Researcher: The site on ribosome-binding factor A from Pseudomonadota mixes acidic side chains with aromatic and aliphatic ones, across loops and a helix. How does a small helical binder cover the greasy parts without stranding the charges?

The target sequence is: MSVARAERVAGLLRRELADIVQHEFEYDIPRGLISITDVEVARDLSHCKVYVAVLEIEQAPEIVAFLNEHAGQVRHELGKRIRLRLTPSLKFLHDTSSETGQRIEQLLAASRKPR

The starting 88-residue minibinder is: PSLEELLKILRKLREEMKKALKEEDFERFERLLEEFERYAKEVEERMKTEEPSEEFKAKFRVVKLPAKNKVKKYKIKKAEKELREKNQ

Backbone model:
Amino acid sequence: MSVARAERVAGLLRRELADIVQHEFEYDIPRGLISITDVEVARDLSHCKVYVAVLEIEQAPEIVAFLNEHAGQVRHELGKRIRLRLTPSLKFLHDTSSETGQRIEQLLAASRKPR
Amino acid sequence: PSLEELLKILRKLREEMKKALKEEDFERFERLLEEFERYAKEVEERMKTEEPSEEFKAKFRVVKLPAKNKVKKYKIKKAEKELREKNQ
């Protein structure tokens, strides 16, 4: 698969995965707490990295671990929706790109004994 | 039962709580929540003396997260049902 096609497939997967996660885990993860920010798909469609931004960053490790625990369930739903040669395996990762500023704020708050 | 067996019980209760919420069976949800909280407290007490692995501690935190969020969902759905009944 070409680089350009891989980017188009990644966009499709990001949109479908966002919808699947919202509906499959409606009772597990509050609406608005997470968003799928980016998807990186292998050119052979073997695997896919799914980046997740989390509104409350202290919950990010548990949310990412929960999503990975259910990655097979999400992959199954993805396979129903897409017309790719293979349905990639999924690995969820915390998107830390926007959180550097949040970590600085949290470190400043922690040094004041937050309460 | 072992800590791993308690964790399996907690996972099962978490899924049963999800079903109760989907069915709006709030009495069943409340009973399941009480049972979940009892087993979760037992795990917490045993962790003080058995010093479980970091892997087990992480698994325990993961199982509690969806249950906590189901309690939030329960409160909202119960309040919404009561409001609908007042508007009739």

Modeller: Binder helix 3 runs past the target's helical E62, I63 and F66 and along the loop from E26 to P30, while binder helix 1 also meets that loop's Y27. Every structure here is computed, and every verdict on binding is a prediction rather than a measurement.

Researcher: Each variant is compared with the parent sequence, the best so far. What happens with P66→L + K73→I, both in binder helix 3?

Modeller: The calculation strongly favors it, and it becomes the parent sequence. Binder K73 pairs with target E26 and rests on Y27; isoleucine gives up that salt bridge but covers Y27, D28 and P30. Leucine at binder position 66 keeps proline's contact with target F66 and loses the one with D28. Nonpolar cover for the loop and a more regular helix could both contribute.

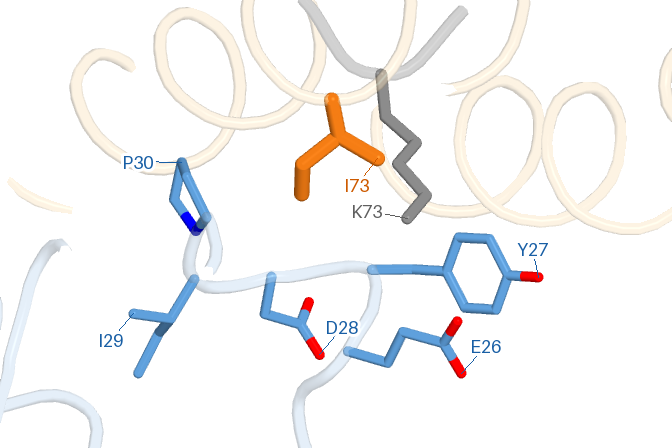
K73→I beside target E26 to P30, with the old side chain gray, the new one orange and target residues blue. The close-ups each come from a single predicted structure, whose polar contacts are dashed; the description keeps to bonds found in a majority of the models.

Researcher: What about K22→Y in helix 1 + L65→P in helix 3?

Modeller: That is expected to hurt, so the parent sequence stays. Tyrosine lies against target Y27 as lysine does. Binder L65 spans target Q59, E62 and I63, whereas proline reaches only E62, and binder R61 and V62 lose hold of E62. Proline lacks a backbone NH and may distort the helix.

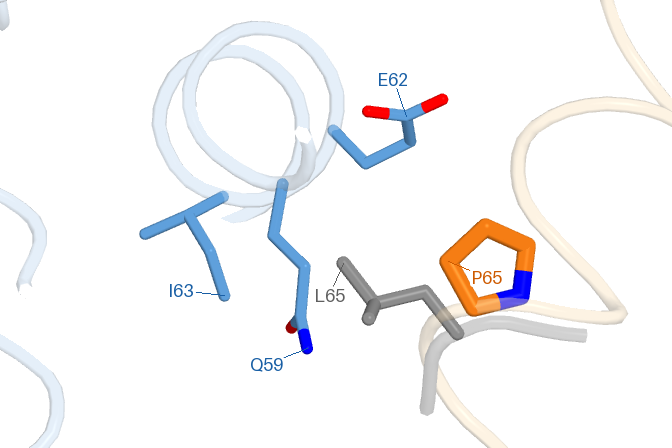
L65→P with target Q59, E62 and I63.

Researcher: And V62→N + N69→V, in helix 3?

Modeller: The pair is heavily disfavored, with no reliable placement on the target. In the parent sequence, binder V62 touches target E62, while binder N69 hydrogen-bonds to the backbone of target D28 and lies against P30. Valine's side chain cannot make that bond, though either replacement could be responsible.

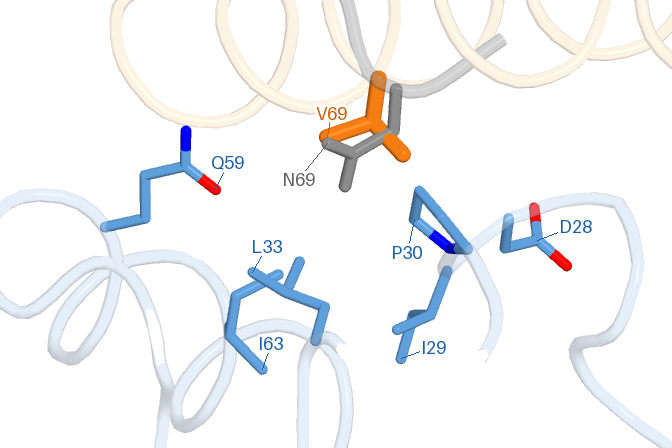
N69→V with target D28, I29, P30 and L33.

Researcher: How does R61→H + I73→M fare, on the same helix?

Modeller: It is expected to hurt badly, and the binding geometry becomes uncertain. Histidine is shorter than arginine and mostly neutral, a poor substitute in the salt bridge to target E62. Flexible methionine may also fit target Y27 and P30 less well than branched isoleucine.

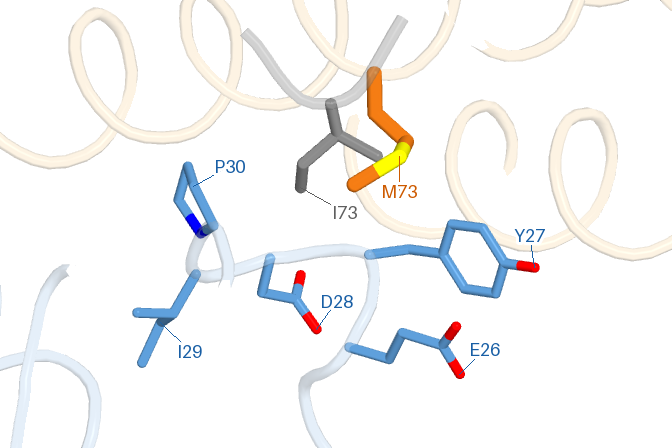
I73→M with target Y27, D28 and P30.

Researcher: Suppose we take R14→H in helix 1 + K77→R in helix 3.

Modeller: The calculation favors this, and both carry forward. Binder R14 has no stable partner in the parent sequence, and histidine only grazes target D28. Arginine keeps lysine's salt bridge to target E26 and its packing on Y27, adding a hydrogen bond to Y27. Which replacement drives the gain is unresolved.

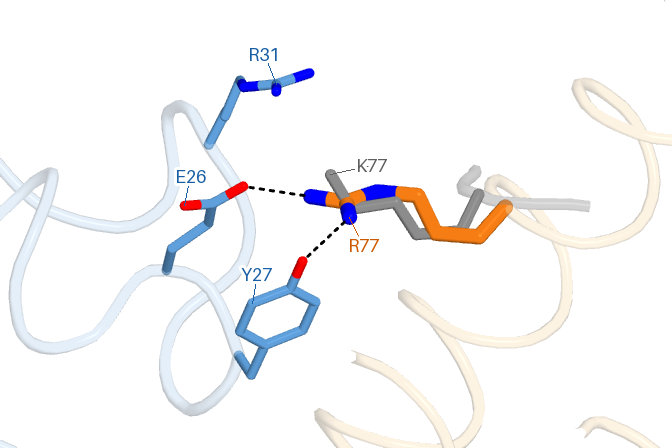
K77→R with target E26, Y27 and R31.

Researcher: What of K18→I + K22→Y, both in helix 1?

Modeller: They are strongly disfavored, and no dependable complex emerges. Both binder lysines lie against target Y27, and K18 also pairs with D28, which isoleucine cannot do. Losing positive charge beside an acidic loop is a plausible cause.

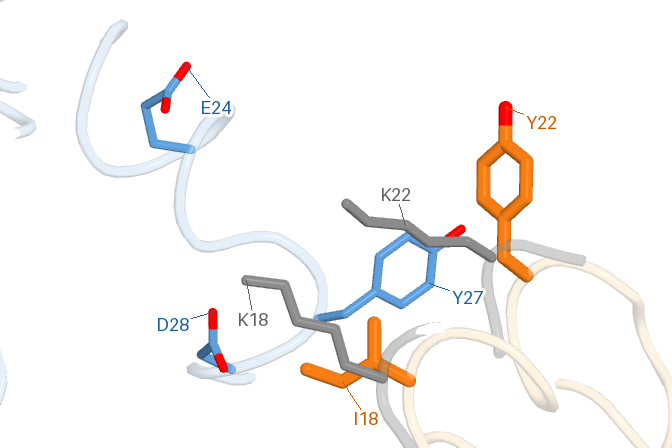
K18→I + K22→Y with target E24, Y27 and D28.

Researcher: Then K19→A in helix 1 + A58→M in helix 3?

Modeller: This variant is expected to help and becomes the parent sequence. Binder position 19 makes no lasting contact either way. Neither does A58, but the longer methionine reaches P61, E62 and A65 on the target helix, while binder L65 slips off E62. Extending the packed surface probably helps, although the replacements are not separated.

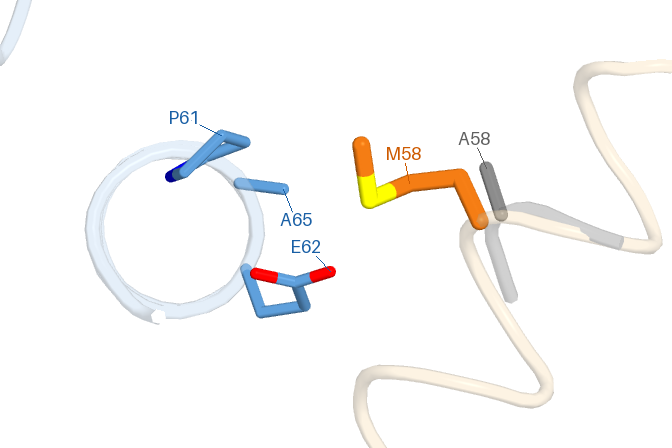
A58→M with target P61, E62 and A65.

Researcher: What does R61→Y + V62→M do in helix 3?

Modeller: The calculation disfavors it by a wide margin. Tyrosine loses arginine's salt bridge to target E62 and finds no steady partner. Methionine keeps valine's contact with E62 but not with target F66. Binder M58 also leaves target P61 and E62, and binder R11 loses target E69. Contacts gained farther along helix 3 apparently cannot compensate.

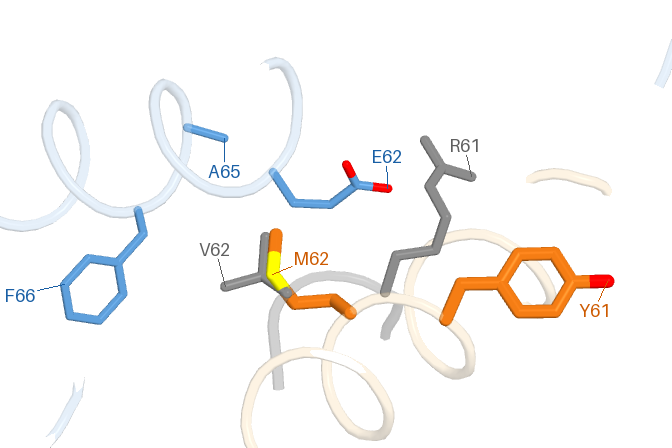
R61→Y + V62→M with target E62, A65 and F66.

Researcher: And L65→M + R77→E, also in helix 3?

Modeller: The prediction is essentially unchanged, so the parent sequence stands. Methionine covers target Q59 and I63 as leucine does, and adds E62. Glutamate gives up arginine's bonds to target E26 and Y27, hardly reaching the tyrosine. Either those bonds matter little or methionine offsets their loss.

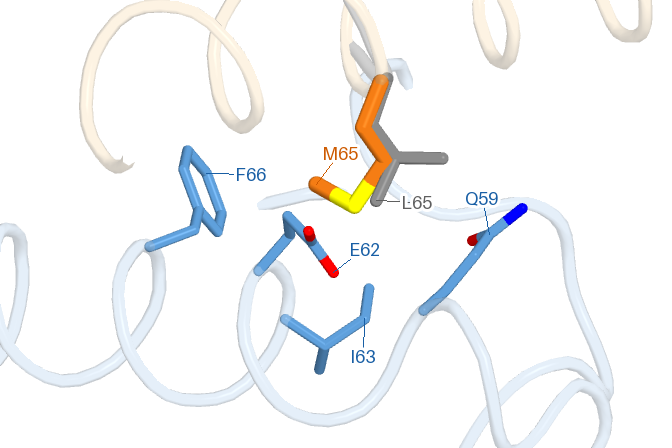
L65→M with target Q59, E62, I63 and F66.

Researcher: How about V63→Q + E85→D on that helix?

Modeller: It is favored by the calculation, and both join the parent sequence. Neither binder position holds a steady target contact, before or after. Elsewhere, binder L65 regains target E62 and binder K18 loses its salt bridge to target D28. The contacts do not explain the gain.

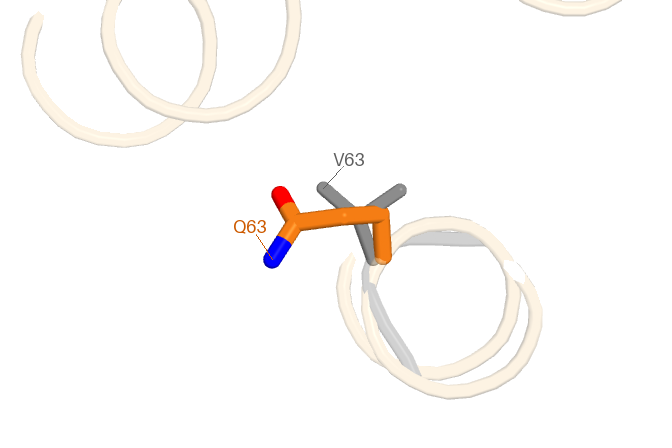
V63→Q, with no target residue close enough to draw.

Researcher: What follows from L65→H + K70→I in helix 3?

Modeller: Predicted binding is hurt severely, and the binder adopts a different pose. In the parent sequence, L65 covers target Q59, E62 and I63, while binder K70 lies on target Y27, hydrogen-bonds to its backbone and pairs with D28. Histidine instead meets target G101, I104 and E105, and isoleucine meets L55. Removing both anchors seems to forfeit the original site.

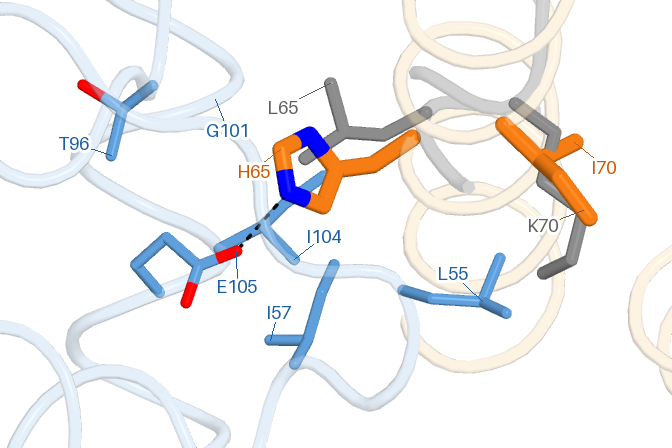
L65→H + K70→I with target L55, G101, I104 and E105, the old binder laid onto the new pose.

Researcher: And L66→I + R77→K, again in helix 3?

Modeller: They are expected neither to help nor to hurt, and are not kept. Isoleucine touches target D28 and F66 just as leucine does. Lysine retains the salt bridge to target E26 but loses Y27, again suggesting latitude at binder position 77.

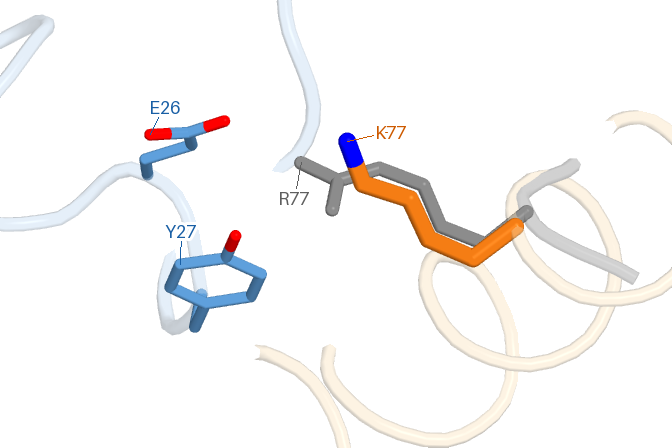
R77→K with target E26 and Y27.

Researcher: What about L65→F + I73→L there?

Modeller: The calculation disfavors that combination. Phenylalanine keeps leucine's partners and adds target L33. Leucine at binder position 73 keeps target Y27 but loses P30, as does binder K72, and binder K70 stops packing on Y27. A looser fit to the loop may outweigh the added contact.

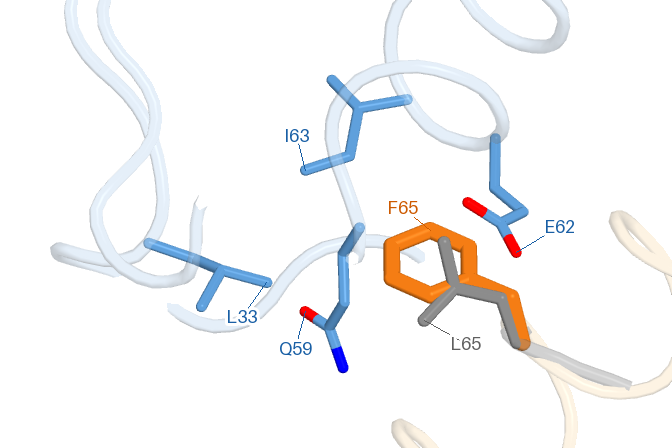
L65→F with target L33, Q59, E62 and I63.

Researcher: How does L66→W + N69→D do, on the same face?

Modeller: It is expected to hurt a great deal, leaving no trustworthy pose. Tryptophan may be too bulky for leucine's place between target D28 and F66. Aspartate cannot donate asparagine's hydrogen bond to the D28 backbone, and brings negative charge to an acidic loop.

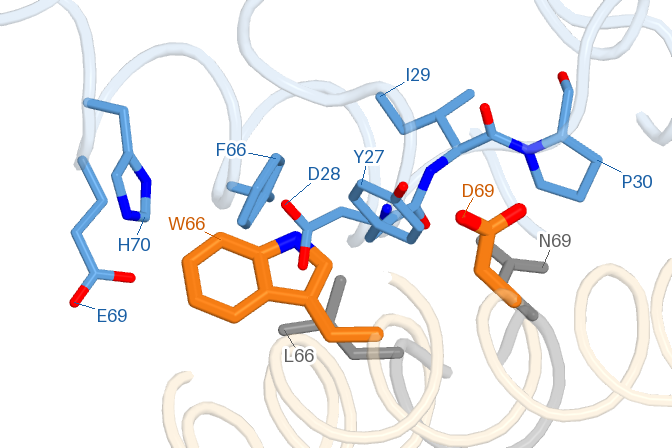
L66→W + N69→D with target D28, P30 and F66, the variant laid onto the earlier design's pose.

Researcher: And K22→N in helix 1 + K68→Q in helix 3?

Modeller: This pair is disfavored. Asparagine keeps lysine's packing on target Y27 and even adds a hydrogen bond, while glutamine loses binder K68's glancing contact with target E56 and Q59. Those contacts explain little, but reduced positive charge near an acidic surface could matter.

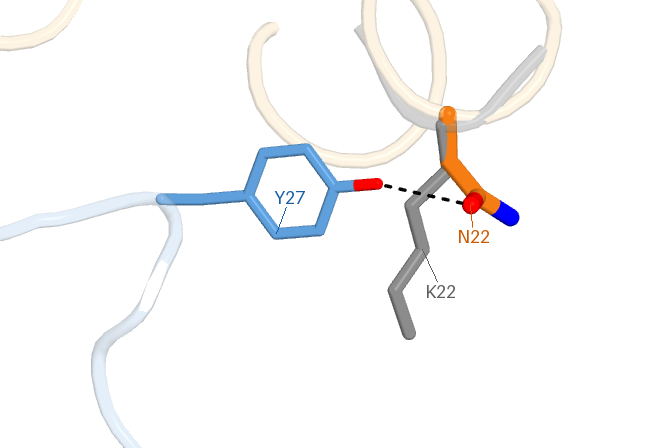
K22→N with target Y27.

Researcher: What happens with L66→F + K70→P in helix 3?

Modeller: The calculation comes out strongly against it and cannot place the binder with confidence. Proline cannot reproduce lysine's bonds to target Y27 and D28, and may kink the helix. Phenylalanine could also crowd leucine's spot beside target F66.

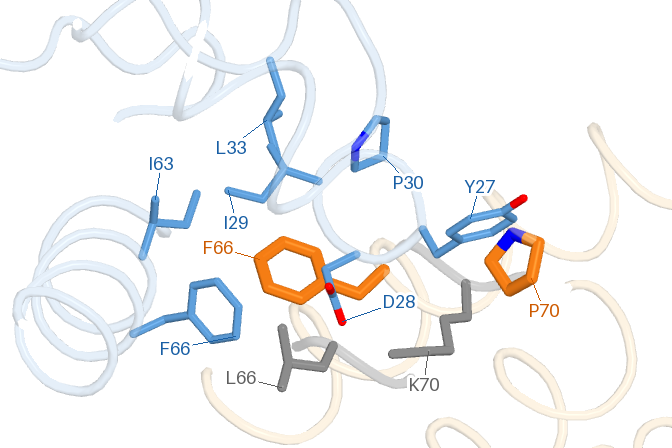
L66→F + K70→P with target Y27, D28, P30 and F66.

Researcher: And I73→K + R77→K on that helix?

Modeller: Expect it to hurt greatly. Binder K73 pairs with target E26 and keeps Y27, but abandons P30, which binder K72 also loses. Binder K77 loses E26 and only brushes Y27. Since R77→K is tolerated alongside L66→I, losing the isoleucine is the likelier cause.

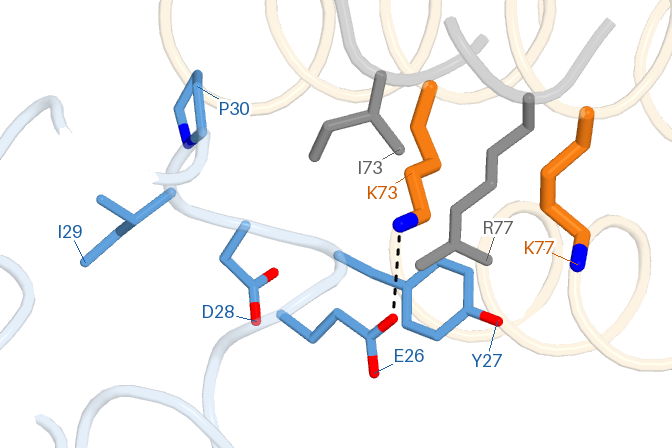
I73→K + R77→K with target E26, Y27 and P30.

Researcher: What of L21→Q in helix 1 + K70→Y in helix 3?

Modeller: That variant is sharply disfavored. Glutamine still touches target Y27, but is more polar than leucine. Tyrosine lies against target Y27 and D28, exchanging lysine's salt bridge and backbone bond for a hydrogen bond to D28. Binder K18 regains its pairing with D28, so the contacts persist, but perhaps with less suitable chemistry.

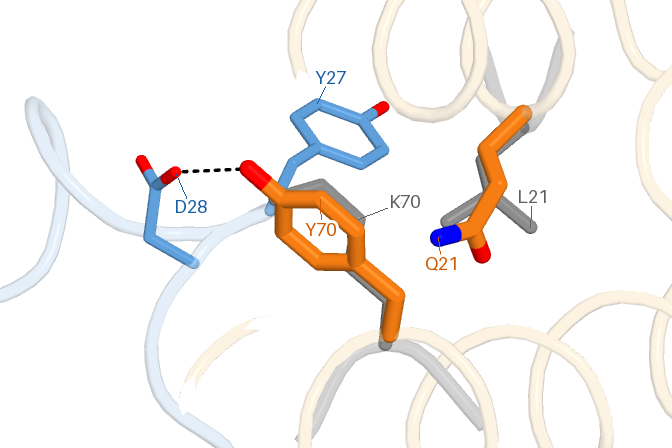
L21→Q + K70→Y with target Y27 and D28.

Researcher: Which design comes out best overall?

Modeller: The one carrying R14→H + K19→A + A58→M + V63→Q + P66→L + K73→I + K77→R + E85→D. The calculation strongly favors it over the start and predicts its interface with confidence.

Its sequence is: PSLEELLKILRKLHEEMKAALKEEDFERFERLLEEFERYAKEVEERMKTEEPSEEFKMKFRVQKLLAKNKVKIYKIRKAEKELRDKNQ

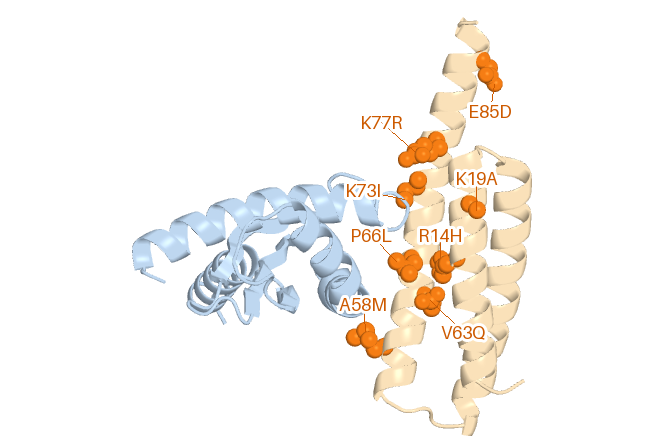
The whole final complex, with the target pale blue, the binder pale orange and side chains that differ from the start as orange spheres.

Researcher: So what does this target want from a binder?

Modeller: The predictions favor a nonpolar stripe along helix 3, bordered by positive charge, though paired replacements leave individual preferences inferred. Against the target helix, they favor binder M58, a compact V62, leucine or methionine at 65, and leucine or isoleucine at 66, with R61 pairing with target E62.

At the loop, they favor binder I73 over target Y27 and P30, N69 donating a hydrogen bond to the target backbone, and K70 engaging target Y27 and D28. Binder K18, L21 and K22 flank Y27 from helix 1, while position 77 appears tolerant.

They argue against prolines in the contacting stretch of helix 3, large aromatics at binder position 66, stripping most of the basic residues that face the site, and trading the nonpolar cover on target P30 for a salt bridge.